Mutating a nanobody against a cyanobacterial DUF4351 protein

The target, a DUF4351 domain-containing protein from Cyanobacteriota (possibly a single domain of it): MTPAVVKPSSWLTTGIRVEKVNNLNLFKFTDELGLRMQELLDKKKADSLTPEEAAQLEAIGELDVIFSYINAIIASQA

The starting binder, a nanobody: QVQLQESGGGLVQAGGSLTLSCAVSGLTFDIKVMGWFRQAPGKEREFVAAIYVSFGIDYYTDSVKGRFTISRDNAKNTVFLQMNSLKPEDTAVYYCAAAVFYGGRIYLGDDAYDYWGQGTQVTVSS

Here is the predicted structure of the unmutated complex.
Amino acid sequence: MTPAVVKPSSWLTTGIRVEKVNNLNLFKFTDELGLRMQELLDKKKADSLTPEEAAQLEAIGELDVIFSYINAIIASQA
Amino acid sequence: QVQLQESGGGLVQAGGSLTLSCAVSGLTFDIKVMGWFRQAPGKEREFVAAIYVSFGIDYYTDSVKGRFTISRDNAKNTVFLQMNSLKPEDTAVYYCAAAVFYGGRIYLGDDAYDYWGQGTQVTVSS
């Protein structure tokens, strides 16, 4: 397949890091992934996303929700 | 810019209930996360609850889980904190906060939020 399938998991090894907050190991985006997500959002607001870029934004957004939820579980059990 | 105004604070007896409201105005961006924080005298401001607006996922600090509920009225740009079974240790100034930027932030920390209200006092008597 010439175009790569964009999956949320494609960003796990390069886009996610763990940070210690209040003695909890919580997940956040790298600066690079955060900036990429902001760039795609700006393009969406300008109605200039390509289909590939829209798929990337959707995948990154799923990661944001998943790790935010995981962080909430971790914090609620501490 | 986005402005947040809390209301609904006051004096209530232990075991009682209050509903806090946070009215959001000046909206020029999508709000991504709404949060509630509280600060008791002489203590650091602490996380209470948050809601990820786009997906309706909410979460709470352990000491309020099962007693407090965060919710949102999309039509009126208002966020609520329903506080039930209040205890004297819930006494604090309560702040609402909003994050409008993405970035995979840790929304348990107050540094993840872009806009803050001025606070409303909640006092729970025994």

The site has a helical part and a strand part. The binder's CDR2 loop rests on the target's helical Val65, Ser68, Tyr69 and Ala72, while its CDR3 loop meets the strand residues Glu19, Val21 and Leu26 through Phe29. Numbering is sequential along each chain, with no antibody scheme applied.

All structures and binding effects here are computed rather than measured, and they may be mistaken. Every mutation is in the binder, and each mutant is built from and compared with the current lead, initially the starting design.

1. Does Phe55Tyr weaken the interaction between binder and target? Yes, it is predicted to. Phe55 in CDR2 packs against the target's Val65, whereas the mutant has no reliable bound pose. Tyrosine adds only a hydroxyl, so a polar ring tip may be unwelcome near this nonpolar patch.

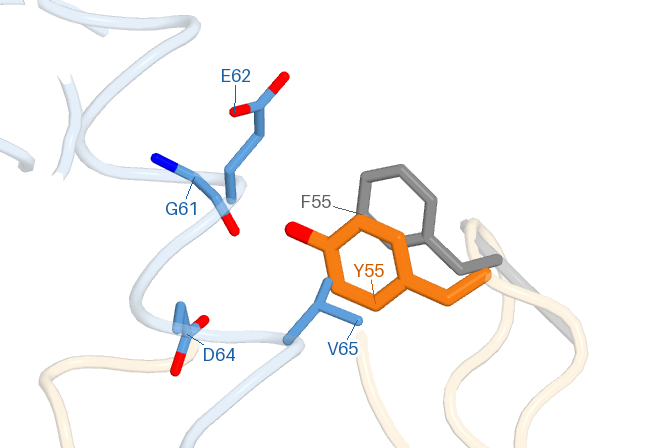
Phe55Tyr, overlaid on the earlier pose near the target's Asp64 and Val65, with the old side chain gray, the new one orange and target residues blue. In every panel, a dashed line is a polar contact in that particular model; the text counts only contacts that most of the models share.

2. Is Ile106Arg positive, negative or null for predicted affinity? Negative, most likely. Ile106 in CDR3 lies against the target's Glu19, Val21, Leu26, Phe27 and Lys28, and with arginine the complex cannot be placed confidently. Despite the nearby glutamate, this strand surface seems to favor a compact hydrophobic group over a long, charged one.

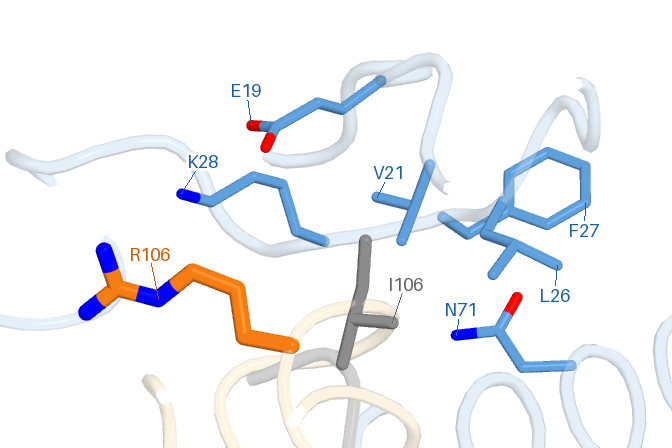
Ile106Arg, overlaid on the earlier pose by the target's Glu19, Val21 and Leu26.

3. True or false: Tyr102Ile, Gly104Asp and Tyr107Arg together cost the binder some binding. True, the prediction is that binding is lost. Both CDR3 tyrosines only graze the target, but Gly104 makes a backbone-to-backbone hydrogen bond with the target's Phe29. No dependable pose remains. Crowding that bond is one possible cause, though the three mutations cannot be separated.

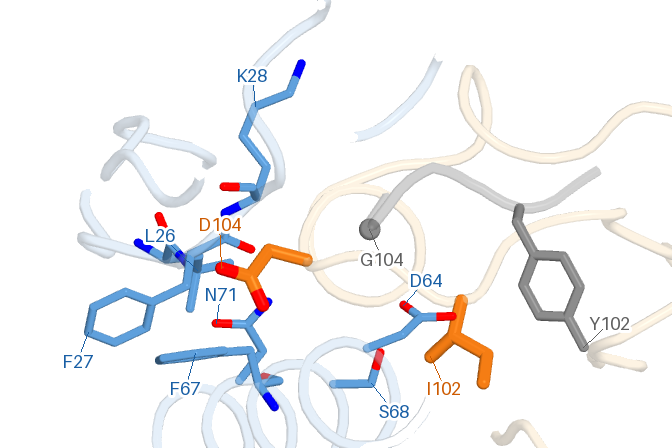
Tyr102Ile and Gly104Asp, overlaid on the earlier pose near the target's Lys28, Asp64 and Ser68.

4. What happens to binding with Tyr59Ala? Very little; it is predicted to stay roughly unchanged. Tyr59 in CDR2 rests on the target's Ala72, and the alanine meets Ala75 instead, about a helical turn along. The aromatic ring appears dispensable, but the current lead stays as it is.

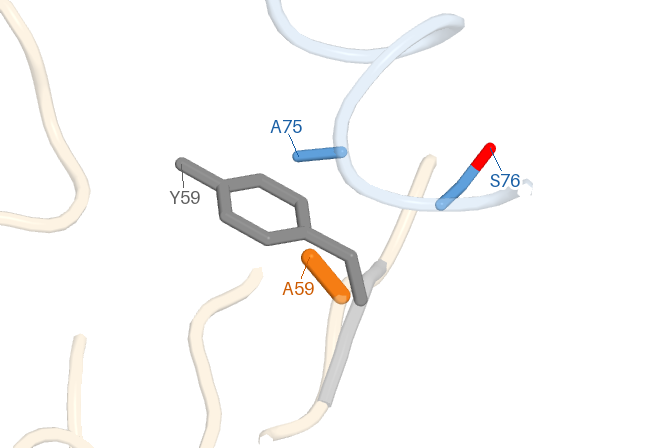
Tyr59Ala by the target's Ala75 and Ser76, with the old binder overlaid on the new pose.

5. Which direction does binding move with Tyr52Asn, Phe55Leu and Gly104Arg? Downward, in the model. These mutations remove the binder's rings from the target's Ser68 and Val65 and put a bulky charge where its backbone bonds to the target's Phe29. The mutant's placement is uncertain, and any of the three could be responsible.

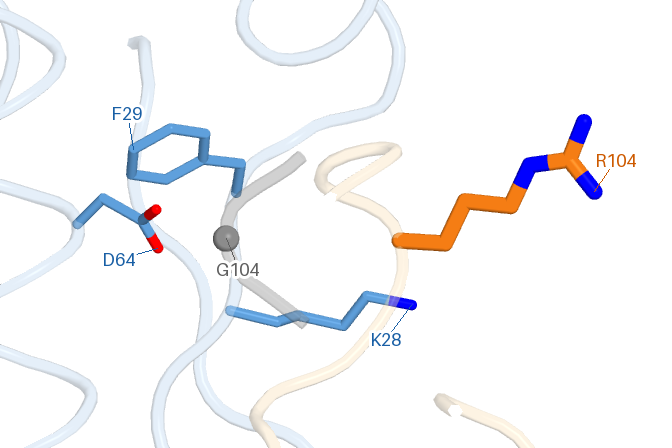
Gly104Arg, overlaid on the earlier pose near the target's Lys28, Phe29 and Asp64.

6. If we make Tyr52Arg, do we lose affinity? Yes, predicted affinity falls. Tyr52 in CDR2 sits against the target's Ser68, and the arginine mutant finds no convincing pose. A flat ring probably covers this stretch of helix better than a flexible, polar side chain can.

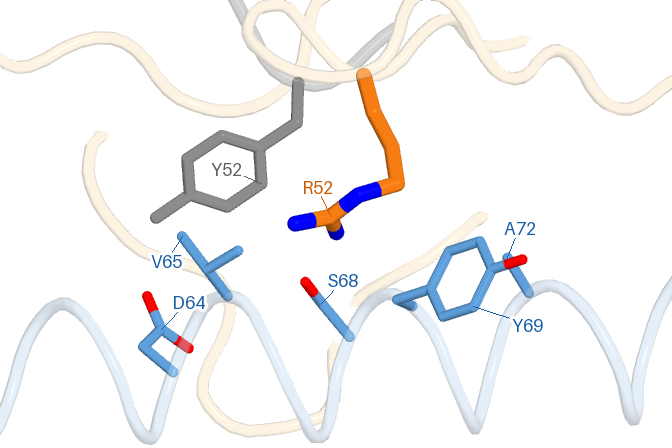
Tyr52Arg near the target's Ser68, Tyr69 and Ala72.

7. Do Tyr52Arg, Val100Ala and Phe101Gly together weaken the interaction? Yes, the modelled interaction weakens, again without a trustworthy pose. In CDR3, Val100 has no steady target contact and Phe101 only brushes the target's Gln38. Tyr52Arg is already unfavorable alone, so this mutant says little about the other two mutations.

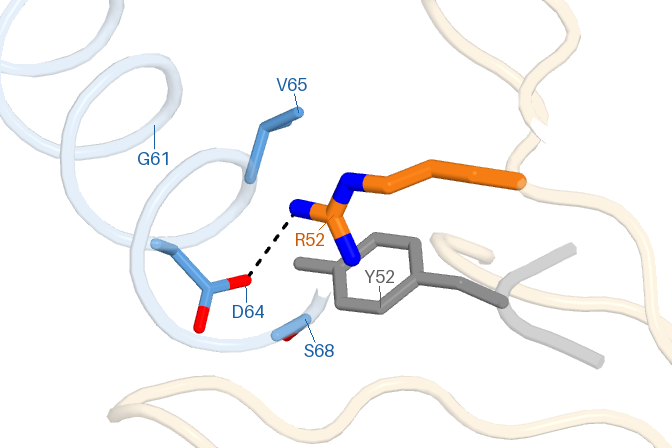
Tyr52Arg near the target's Asp64, Val65 and Ser68.

8. Should Tyr59Ile be rated positive, negative or null for predicted affinity? Positive, most likely, and this mutant becomes the current lead. The binder's tyrosine lies on the target's Ala72, while isoleucine packs against Ala75 and Ser76. Alanine here reaches only Ala75, which suggests that a medium-sized, branched side chain fits the end of the helix better than either a methyl or a ring.

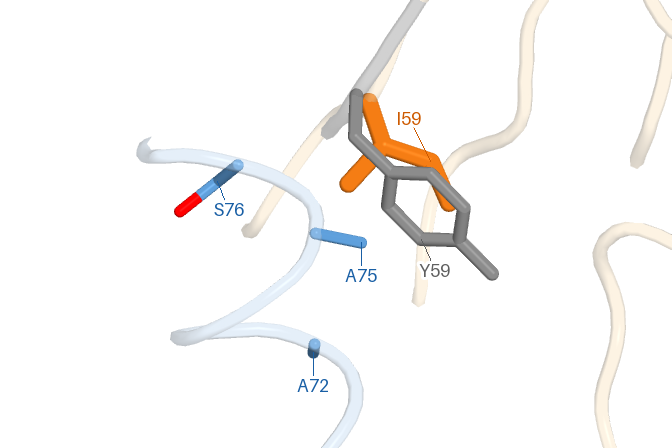
Tyr59Ile by the target's Ala72, Ala75 and Ser76, with the old binder overlaid on the new pose.

9. True or false: combining Tyr102His, Gly103Ile and Ile106Glu costs binding. True, and the predicted loss is large. In the current lead, Tyr102 packs on the target's Met37 and Asp64, Gly103 makes only glancing contacts, and Ile106 covers the strands. The mutant has no reliable pose. Placing an acid near the target's Glu19 and hydrophobic Val21 is a plausible cause, although it is not tested alone.

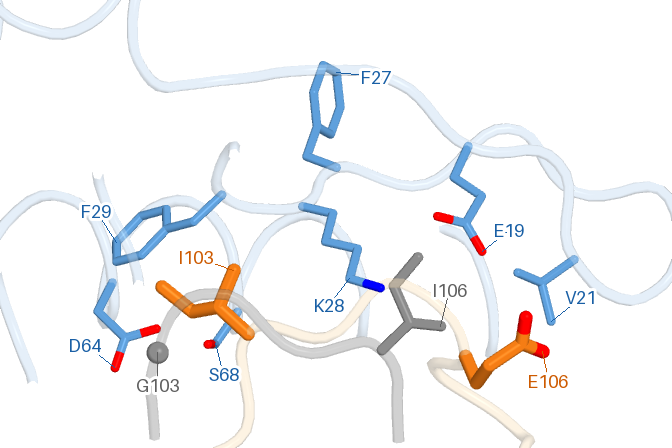
Gly103Ile and Ile106Glu, overlaid on the earlier pose near the target's Glu19, Val21 and Asp64.

10. What happens to binding if we go with Gly104Met? It is expected to get weaker. The binder's Gly104 now makes backbone hydrogen bonds to the target's Phe29 and Asp64. Methionine keeps a bond to Asp64, adds one to Ser68, and packs against the target's Ile16, Phe27, Lys28, Phe29 and Phe67, but the backbone pairing with Phe29 disappears. That pairing seems to be worth more than all the added contact.

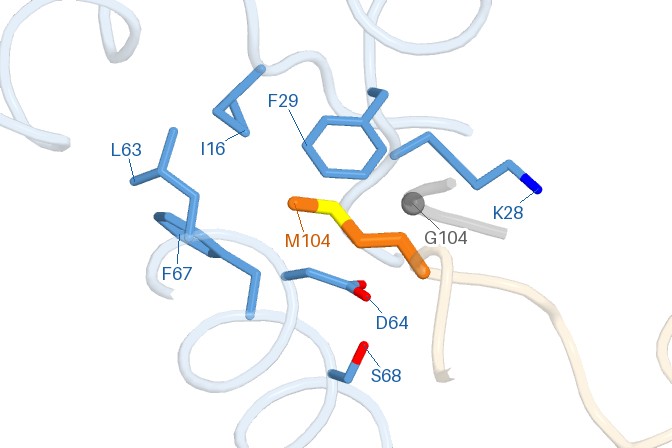
Gly104Met among the target's Ile16, Phe29, Asp64 and Phe67.

11. Which way does binding move with Phe55Trp? Upward, by prediction, making this the current lead. Phe55 at this stage touches the target's Val65, Ser68 and Tyr69, and tryptophan keeps only Ser68 and Tyr69. The contacts alone do not explain the gain, though the broader ring may sit more snugly against the target's tyrosine.

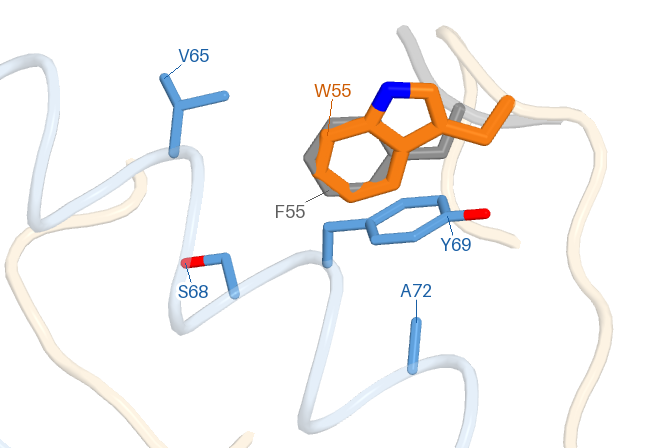
Phe55Trp beside the target's Val65, Ser68 and Tyr69.

12. If we make Trp55Phe, Asp58Ser and Ile59Leu, do we lose affinity? Yes, computed affinity falls. Phenylalanine regains the target's Val65, serine skims its Ser76 as aspartate does, and leucine keeps its Ala75 and Ser76. Elsewhere, the binder's Leu108 loses contact with the target's Asn22. Undoing the favorable Phe55Trp probably contributes, while the effects of the other two mutations remain unclear.

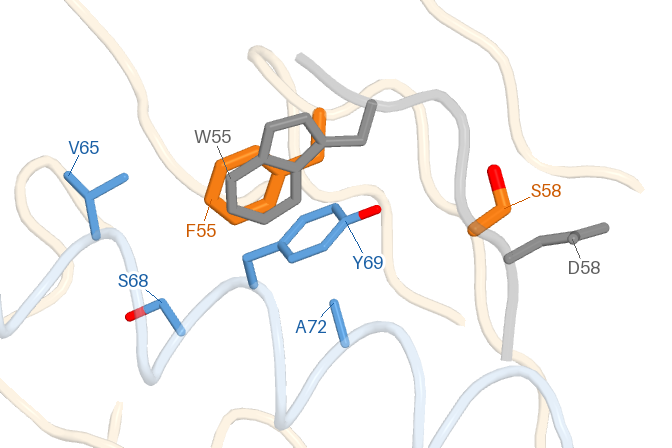
Trp55Phe and Asp58Ser, shown with the target's Val65, Ser68 and Tyr69.

13. Do Phe101Trp, Gly104Ser and Ile106Leu together weaken the interaction? Yes, sharply, according to the prediction. Trp101 gains a contact with the target's Asp64, and the binder's Trp55 picks up the target's Ala72. However, Ser104 touches the target's Lys28 without either of glycine's hydrogen bonds, and Leu106 keeps only Val21 of isoleucine's strand partners. The loosened grip on the strands likely outweighs the gains, though no single mutation can be blamed.

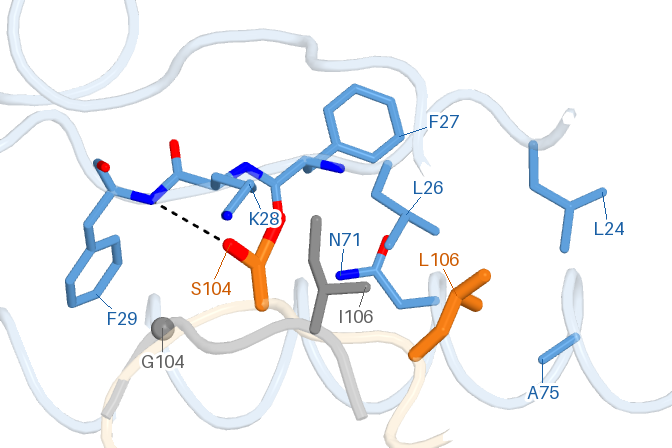
Ile106Leu and Gly104Ser near the target's Leu26, Phe27, Lys28 and Phe29.

14. Is Tyr52Gln positive, negative or null for affinity? Strongly negative, the model suggests. In the current lead, Tyr52 packs against the target's Ala72, and with glutamine no credible pose emerges. As with arginine, a flexible, polar side chain appears to be a poor substitute for the ring.

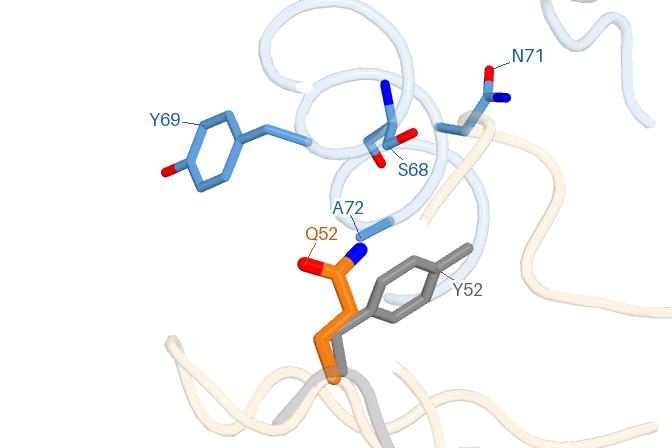
Tyr52Gln, overlaid on the earlier pose near the target's Ser68, Asn71 and Ala72.

15. True or false: Tyr102Gly, Gly103Leu and Arg105Asn together cost binding. True; a great deal of predicted binding is lost. Beforehand, the binder's Tyr102 rests on the target's Ser68, Gly103 bonds through its backbone to Asp64, and Arg105 lightly touches Phe27 and Asn71. Afterward the pose is unresolved. Replacing a ring with glycine could remove packing and loosen CDR3, but the cause is not isolated.

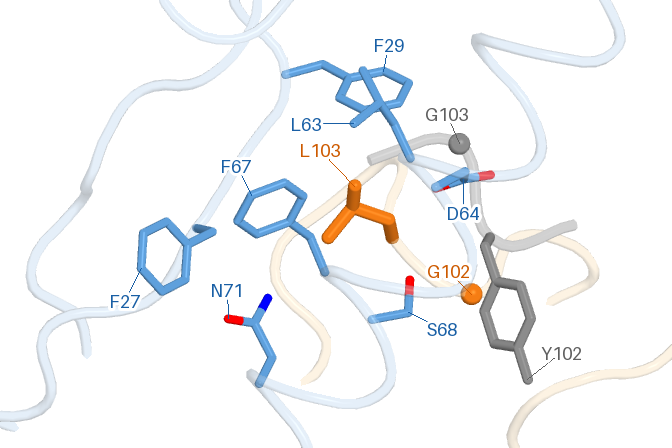
Gly103Leu and Tyr102Gly, overlaid on the earlier pose near the target's Phe29, Asp64 and Ser68.

16. What happens to binding with Ile31Val, Phe101Gly and Gly103Phe? It is predicted to improve, and all three mutations pass into the current lead. Binder positions 31, in CDR1, and 101 have no steady target contact before or after. Phe103 preserves the backbone hydrogen bond to the target's Asp64 and adds packing on its helical Met37 and Leu41. Covering that hydrophobic pair is an appealing explanation, but the other mutations could help by reshaping the loops.

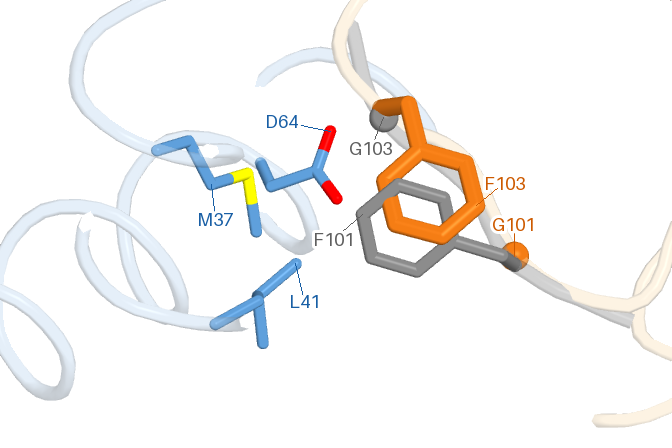
Gly103Phe and Phe101Gly, shown with the target's Met37, Leu41 and Asp64.

17. Which direction does binding move with Tyr52Leu, Gly104Arg and Ile106Leu? Steeply downward, in the prediction, with no secure pose. The binder's Tyr52 on the target's Ala72, its Gly104 bonded to Phe29 and Asp64, and its Ile106 on the strands are all replaced at once. Each position has proved sensitive alone, so the damage may be shared.

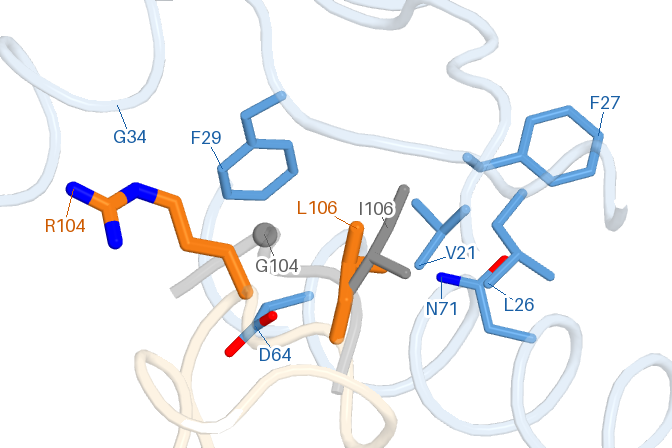
Ile106Leu and Gly104Arg near the target's Val21, Leu26, Phe29 and Asp64.

18. If we make Ile57Val, do we lose affinity? Yes, predicted affinity falls a long way. Ile57 in CDR2 spans the target's Tyr69, Ala72 and Ile73, whereas valine reaches only Ala72. The binder's Tyr102 also loses the target's Val65. Valine is just one carbon smaller, but that extra reach seems necessary to seat the binder on the helix.

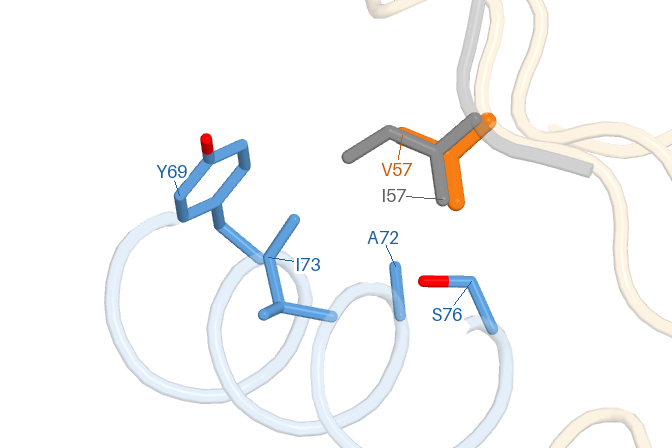
Ile57Val by the target's Tyr69, Ala72 and Ile73.

The best design overall is mutant 16, which carries Ile31Val, Phe55Trp, Tyr59Ile, Phe101Gly and Gly103Phe. It is predicted to bind far better than the starting design, with a confidently modelled interface.

Its sequence: QVQLQESGGGLVQAGGSLTLSCAVSGLTFDVKVMGWFRQAPGKEREFVAAIYVSWGIDIYTDSVKGRFTISRDNAKNTVFLQMNSLKPEDTAVYYCAAAVGYFGRIYLGDDAYDYWGQGTQVTVSS

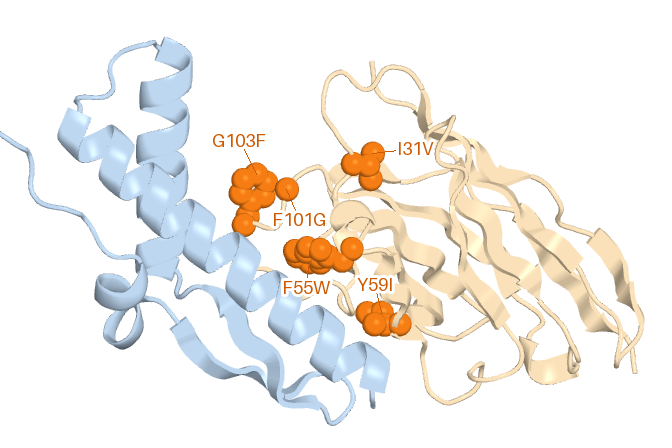
The final complex, with the target pale blue, the binder pale orange and side chains that differ from the start as orange spheres.

What does this target want from a binder? Along the helix, the predictions favor aromatic and branched hydrophobic side chains: the binder's Tyr52 on the target's Ala72, Trp55 on Ser68 and Tyr69, Ile57 across Tyr69, Ala72 and Ile73, and Ile59 on Ala75 and Ser76. The binder's framework Lys65 adds a hydrogen bond to the backbone of the target's Ala78, though no mutant tests it.

In CDR3, they favor glycine at 104, with backbone bonds to the target's Phe29 and Asp64, and isoleucine at 106 against the strands. The binder's Tyr102 covers the target's Val65 and Ser68, Phe103 covers Met37 and Leu41, and Leu108 covers Val21 and Asn22, although the separate value of these three is not established.

The predictions argue against flexible, polar replacements for the binder's Tyr52, tyrosine at 55, shortening Ile57, adding a side chain at 104 and placing a charge at 106. Extra contacts do not appear to pay when they come at the expense of the backbone pairing with the target's Phe29.